Redesigning a minibinder for a Vibrio phage protein

The target is a phage protein from Vibrio, or possibly one domain of it.

Target sequence: MTIKAIQVQRDLEGYWTHPDFPDLGENATWDEFKAHFTAQGLSLDVVWFENDAPEALVDAFFEDGETNIASWEPSKPMDEAFLLSIHDTEEGPLCLWAVPMEQNSGSSGIQAASKAAETPD

Starting minibinder: QRIHSEELEQMPRRERRRIAYRARKALRAAKRALGLPPDAKNVEASFVDEDGNRYDVYQDEDGDIWLEIHFNPAAQQ

Computed backbone of the complex, before any changes:
């Protein structure tokens, strides 16, 4: 089943996780996590609260123990992106965006020079 | 990126995150002051907190952050 955009309903403090967010187990790596979404035609984009939110809110969160980030509107990387989560981590809140890979697909458009410069596996 | 400090591991989560945030800010400020890009490595910074404790910060070649805390004895007297 492919994860799809749904209406986001952030909780009172501004957090949210897509109900179809996968459970890949405690030992899944970031690369394995990304591969799960790549198999569905989705790439991932991470937006960190510390780098994206207004400085006053970031300072309130880290300096003053503010727990409510609802006023943070995470920057959308492109129009076709949809939210997967806004969640806390040891290093602070982050937002995960799913980006449909086929939205920037053309019938041709891969640059031969850039492909020739990539190292084979 | 990881922050390495034995003293931080013994602190409550809120204080660890606060000090780690200050360390990242100090590194960003040092990079700007030196005209370095945000992803520069082998960068030193420092800051002092409200109690006079000094924090020496180093971001190594791998991007890991190392923190040394010099507690102010006058604030604990």
């Amino acid at each position: 089943m492919t994860i799809k955009a749904i209406q986001v309903q952030r909780d009172l403090e501004g957090y949210w996780t897509h109900p179809d967010f996968p459970d890949l187990g405690e030992n899944a790596t970031w690369d394995e996590f990304k591969a799960h979404f790549t198999a569905q035609g989705l790439s991932l984009d991470v937006v960190w609260f510390e780098n994206d939110a207004p400085e006053a809110l970031v300072d309130a969160f880290f300096e003053d123990g503010e727990t409510n980030i609802a006023s943070w509107e995470p920057s959308k990387p492109m129009d076709e992106a949809f939210l997967l989560s806004i969640h806390d981590t040891e290093e602070g809140p982050l937002c995960l965006w799913a980006v449909p890979m086929e939205q920037n697909s053309g019938s041709s458009g891969i640059q031969a020079a850039s492909k020739a410069a990539e190292t084979p596996d | 990126q990881r922050i390495h400090s034995e003293e931080l591991e013994q602190m409550p989560r809120r204080e660890r995150r606060r000090i780690a945030y200050r360390a990242r800010k100090a590194l960003r400020a040092a990079k700007r002051a030196l005209g370095l890009p945000p992803d520069a490595k082998n960068v030193e910074a420092s800051f002092v907190d409200e109690d006079g404790n000094r924090y020496d910060v180093y971001q190594d070649e791998d991007g890991d952050i190392w923190l040394e805390i010099h507690f102010n004895p006058a604030a604990q007297q």

All structures here are computed, and the effect of each sequence change is inferred from those predictions rather than measured.

1. With lysine in place of Arg14 and glycine in place of Arg24, the binder is predicted to bind the target less tightly. Both sit in the binder's second helix, where Arg14 hydrogen-bonds to the backbone of target Asp64 and Arg24 forms a salt bridge with target Glu50. Neither replacement keeps a stable contact, and binder Arg28 also loses its bridge to Glu50. Glycine may loosen the helix as well.

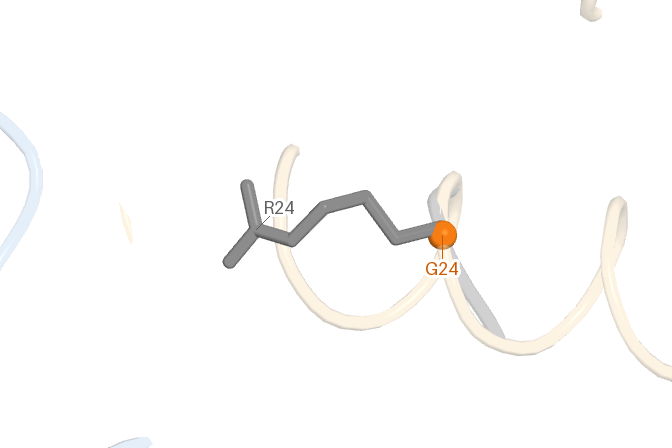
Glycine in place of Arg24, with the old side chain gray and the new residue orange; target residues, blue in these close-ups, are too distant to appear. Only one of the repeated predictions is pictured each time, with dashes for its possible hydrogen bonds; the description keeps to bonds found in a majority of the models.

2. Arginine in place of Gln1, together with phenylalanine in place of Arg24, is expected to impair binding. The binder adopts a different pose. Position 1, in a loop, goes from brushing target Glu91 to brushing Glu63 and Asp64. Phe24 has no charge to offer target Glu50 and rests against Glu63, Asp64 and Gly65, apparently a poorer arrangement.

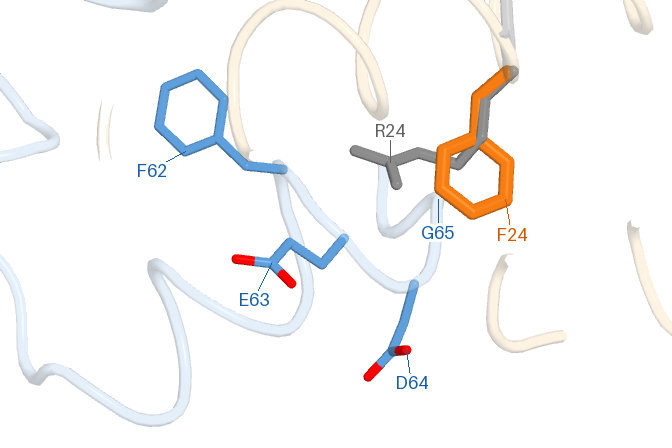
Phenylalanine in place of Arg24, near target Phe62, Glu63, Asp64 and Gly65.

3. Once histidine is introduced in place of Arg16 and arginine in place of Lys25, the design is predicted to become a much weaker binder. In the starting design, these helix positions form salt bridges with target Glu90 and Asp59, respectively. The variant has no reliable placement, so its contacts are unknown. Histidine, shorter and mostly uncharged, is the likelier chemical mismatch, but the replacements are not tested separately.

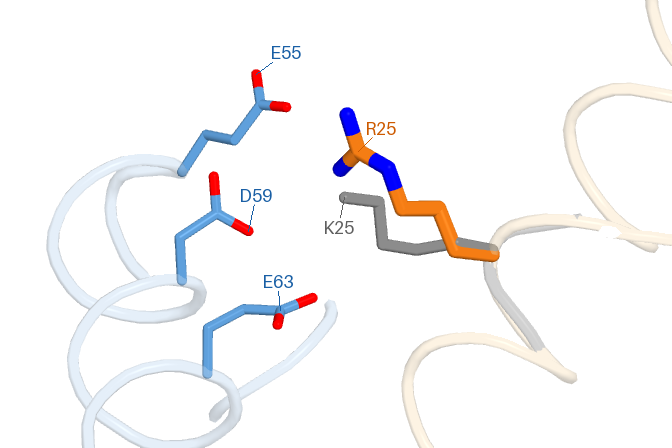
Arginine in place of Lys25, overlaid on the earlier pose beside target Glu55, Asp59 and Glu63.

4. With asparagine in place of Arg13 and tyrosine in place of Arg22, the modelled binder appears to bind far less tightly. Arg13 bridges to target Asp88 and Glu90 and hydrogen-bonds to the Thr89 backbone, while the short, neutral Asn13 holds on to none of them. Tyr22 still lies against target Glu63 but cannot keep the arginine's salt bridge. The pose shifts and binder Arg16 parts from Glu90, suggesting that these charge pairs help position the helix.

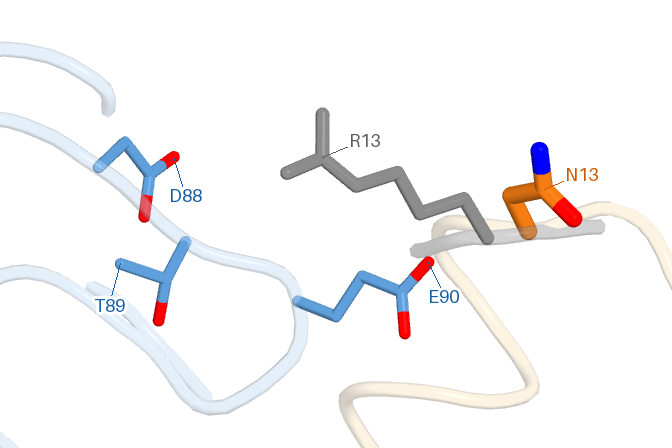
Asparagine in place of Arg13, with target Asp88, Thr89 and Glu90.

5. Glutamate in place of both Arg17 and Arg24 severely impairs predicted binding. Arg17 lies against target Phe61 and pairs with Asp88, while Arg24, further along the helix, pairs with target Glu50. The prediction cannot settle on a pose for the variant. Reversing these charges would plausibly turn attraction into repulsion at both acidic sites.

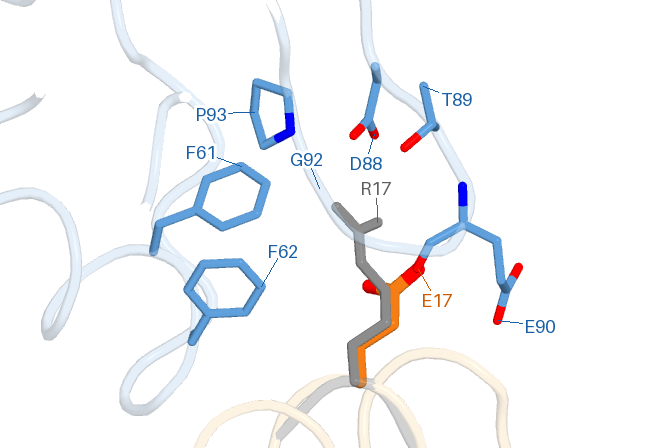
Glutamate in place of Arg17, overlaid on the earlier pose near target Phe61, Phe62, Asp88 and Glu90.

6. Once tyrosine is introduced in place of Arg17 and alanine in place of Arg18, predicted binding becomes much weaker. Tyr17 nestles against target Phe61, Phe62, Glu91 and Gly92 and hydrogen-bonds to the Gly92 backbone, but gives up the bridge to Asp88. Ala18 only grazes target Phe62, where arginine leaned on it and paired with Glu63. Binder Arg13 and Arg16 also lose their bridges to Asp88 and Glu90, respectively. The new aromatic contacts seem poor compensation.

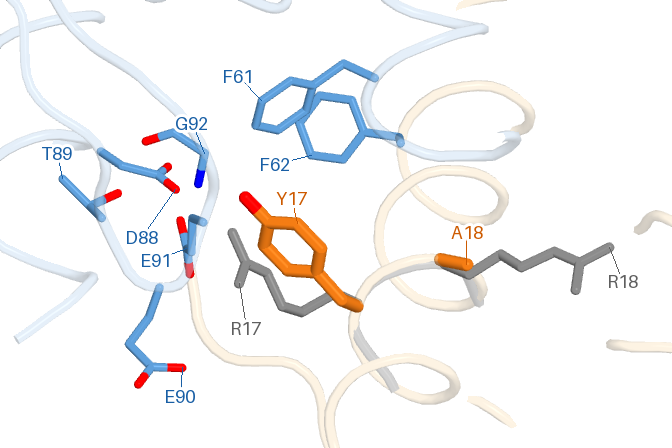
Tyrosine in place of Arg17 and alanine in place of Arg18, with target Phe61, Phe62, Asp88, Glu91 and Gly92.

7. With threonine in place of Arg18 and glutamate in place of Arg28, the binder is expected to bind much less tightly. These helix arginines pair with target Glu63 and Glu50, respectively, and without them no dependable pose emerges. Threonine probably lacks the reach to cover target Phe62 and Glu63, and Glu28 would present a like charge to Glu50.

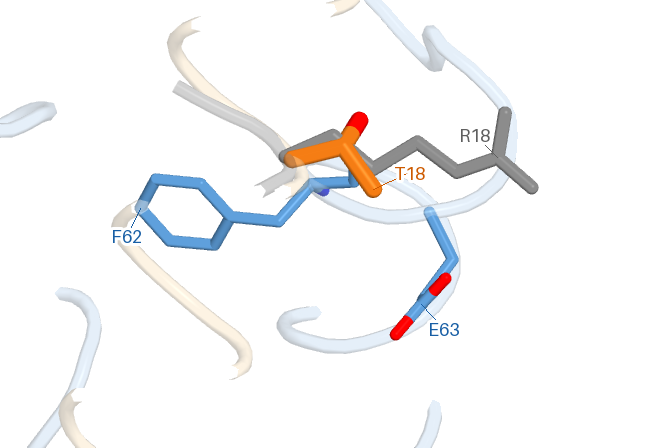
Threonine in place of Arg18, overlaid on the earlier pose beside target Phe62 and Glu63.

8. Threonine in place of Arg13, combined with leucine in place of Arg24, is predicted to weaken binding greatly. The variant's position on the target is uncertain. Neither new side chain can form a salt bridge, so the helix would be expected to lose its link from position 13 to target Asp88 and Glu90, and from position 24 to target Glu50.

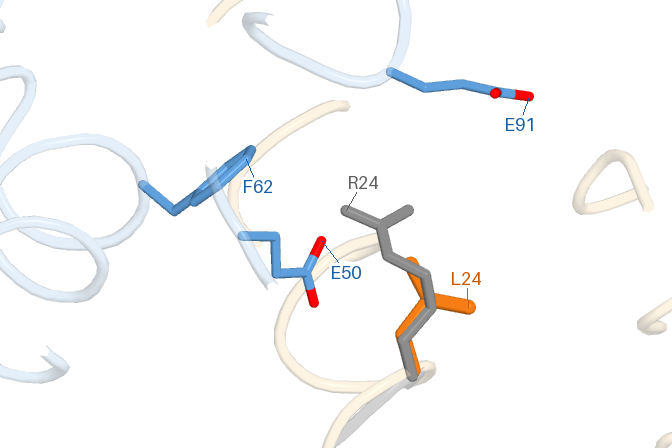
Leucine in place of Arg24, overlaid on the earlier pose near target Glu50, Phe62 and Glu91.

9. Once serine is introduced in place of both Gln1 and Glu61, the design becomes a tighter binder in the prediction. Both are binder loop positions. Gln1 only skims target Glu91, and neither Glu61 nor the new serines make a lasting contact, so the contacts do not explain the gain. Shedding a negative charge may help against such an acidic target. This is now the best design so far, and both serines carry forward.

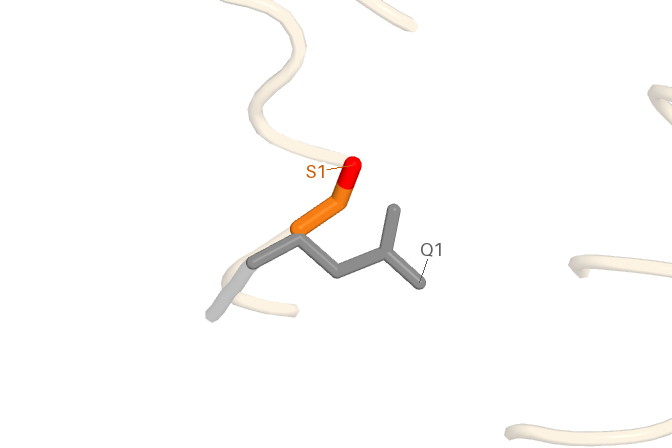
Serine in place of Gln1, with no target residue near enough to be drawn.

10. With glutamate in place of Arg17 and leucine in place of Arg18, the binder is predicted to bind far less tightly than the best design so far. There, Arg17 touches target Phe61, Phe62 and Glu90, pairs with Asp88 and hydrogen-bonds to the Thr89 backbone, while Arg18 bonds to the Glu63 backbone. The variant cannot be placed with confidence. Glutamate likely repels the nearby acids, and leucine's side chain has no hydrogen bond to give.

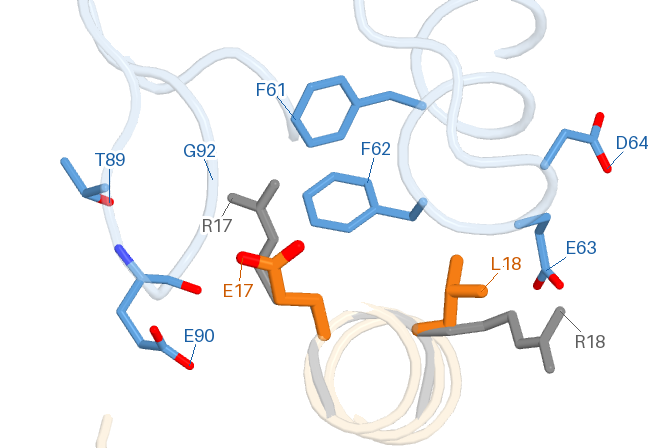
Glutamate in place of Arg17 and leucine in place of Arg18, overlaid on the earlier pose near target Phe61, Phe62, Glu63 and Glu90.

11. Alanine in place of Arg16, along with phenylalanine in place of Tyr21, is expected to impair binding. Ala16 gives up the salt bridge to target Glu90, and binder Arg13 loses its bridge to Asp88. In the middle of the helix, Phe21 keeps the ring's contacts with target Glu50, Val58, Phe62 and Glu63, but lacks the hydroxyl that bonded to Asp59. The cost seems to lie in these polar contacts, though either replacement could be responsible.

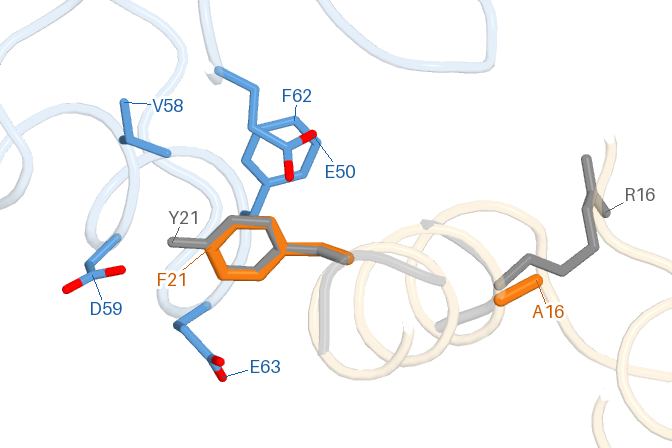
Phenylalanine in place of Tyr21 and alanine in place of Arg16, with target Glu50, Val58, Asp59, Phe62 and Glu63.

12. Once histidine is introduced in place of Arg14 and arginine in place of Lys41, the design is predicted to become a tighter binder. In the best design so far, Arg14 merely brushes target Asp64 and Gly65, and His14 lightly skims the stretch from Phe61 to Gly65. Position 41, in a binder loop, stays essentially clear of the target with either residue. These faint contacts offer no clear reason for the gain. Both replacements join the serines in the new best design so far.

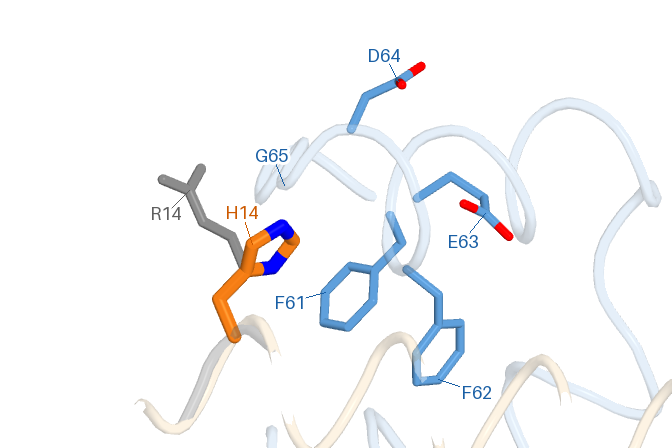
Histidine in place of Arg14, alongside target Phe61, Phe62, Glu63, Asp64 and Gly65.

13. With glutamine in place of Arg17 and arginine in place of Lys25, the binder is predicted to bind less tightly. Gln17 touches target Phe62 and hydrogen-bonds to the Glu90 backbone, but forfeits the arginine's contacts with Phe61, Asp88 and Thr89. Arg25 keeps the bridge to target Asp59 and adds Glu63, while binder Arg24 picks up target Glu91. These gains apparently fail to offset the change at position 17, suggesting that the location of a charge matters.

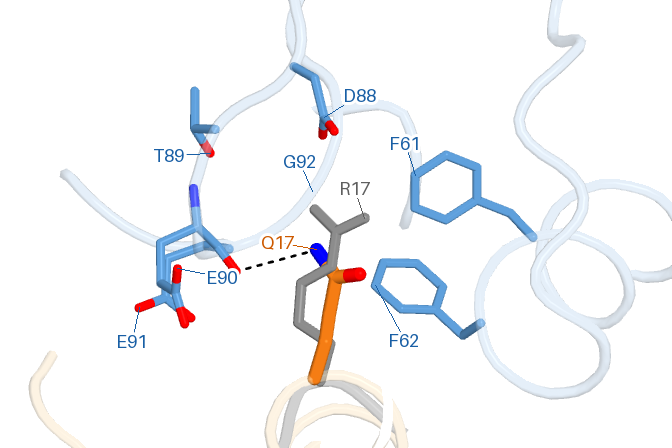
Glutamine in place of Arg17, with target Phe61, Phe62, Asp88, Thr89 and Glu90.

14. Serine in place of Arg18, paired with isoleucine in place of Tyr21, heavily impairs computed binding. These residues lie a helical turn apart and both rest on target Phe62. Arg18 also bonds to the target's Glu63 backbone, and Tyr21 contacts Glu50, Val58 and Asp59. The variant yields no trustworthy pose, perhaps because the smaller side chains leave this partly hydrophobic patch poorly covered.

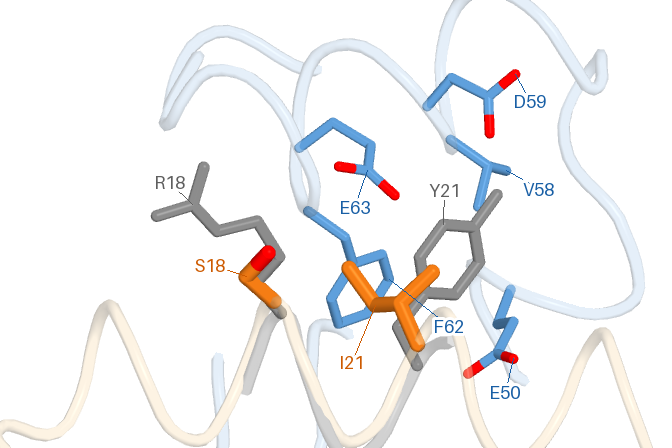
Isoleucine in place of Tyr21 and serine in place of Arg18, overlaid on the earlier pose near target Val58, Asp59, Phe62 and Glu63.

15. Once lysine is introduced in place of Arg16 and glutamine in place of Arg22, modelled binding becomes weaker. Lys16 retains the charge but not the bridge to target Glu90, possibly for lack of reach. Gln22 only grazes target Glu63, the arginine's former salt bridge partner. Binder Tyr21 and Lys25 gain contacts with Glu63, but Arg18 loses its hydrogen bond to that residue's backbone.

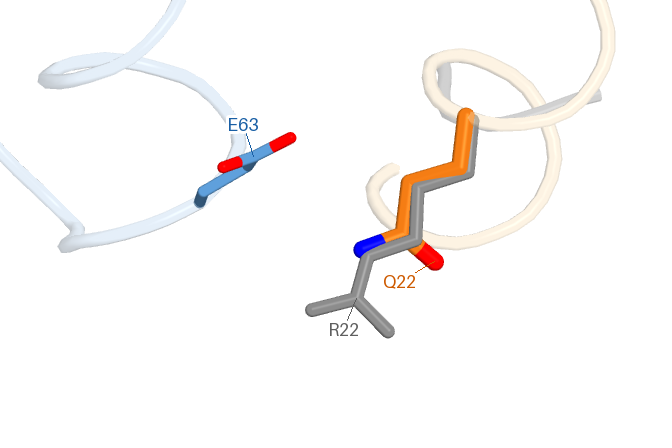
Glutamine in place of Arg22, beside target Glu63.

16. With tyrosine in place of Arg18 and lysine in place of Arg24, the binder is expected to bind much less tightly. Tyr18 still touches target Glu63 but loses Phe62 and the backbone hydrogen bond. Lys24 keeps the bridge to target Glu50 without lying against it as arginine did. Binder Arg22 and Arg28 lose their bridges to Glu63 and Glu50, respectively, which seems to outweigh fresh contacts from Arg17, Tyr21 and Lys25.

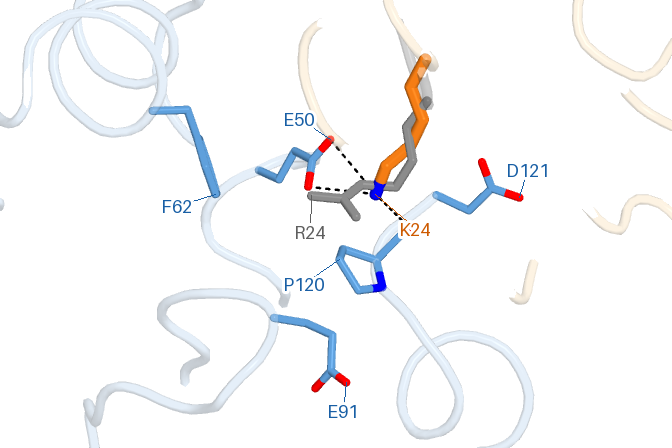
Lysine in place of Arg24, with target Glu50, Phe62, Glu91 and Asp121.

The best design overall is variant 12, which carries Ser1, His14, Arg41 and Ser61. It has a confidently modelled interface and is predicted to bind far more tightly than the starting design.

Final sequence: SRIHSEELEQMPRHERRRIAYRARKALRAAKRALGLPPDARNVEASFVDEDGNRYDVYQDSDGDIWLEIHFNPAAQQ

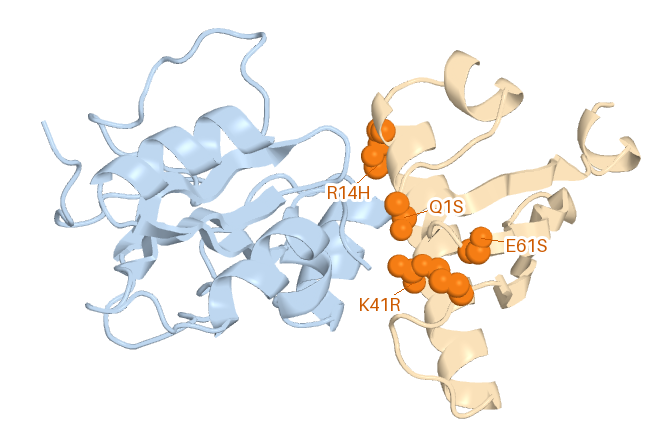
The final complex, with the target pale blue, the binder pale orange and the side chains that differ from the start as orange spheres.

For this target, the predictions favor a helix of long, positively charged side chains around a central aromatic residue. Binder Arg13, Arg16 and Arg17 serve the target's acidic Asp88 to Glu90 stretch, with Arg17 also resting on Phe61. Arg18 covers target Phe62 and bonds to the Glu63 backbone, while Arg22 pairs with the Glu63 side chain. Tyr21 supplies a ring for target Val58 and Phe62 and a hydroxyl for Asp59, which also takes a positive charge from Lys25. Arg24 and Arg28 hold target Glu50.

The predictions disfavor acidic, short or neutral replacements for these arginines, and even lysine may not be an adequate substitute. Because every variant changes a pair of residues, the evidence for any single position is indirect. The predicted gains come from keeping this face intact and changing positions that make little or no contact with the target.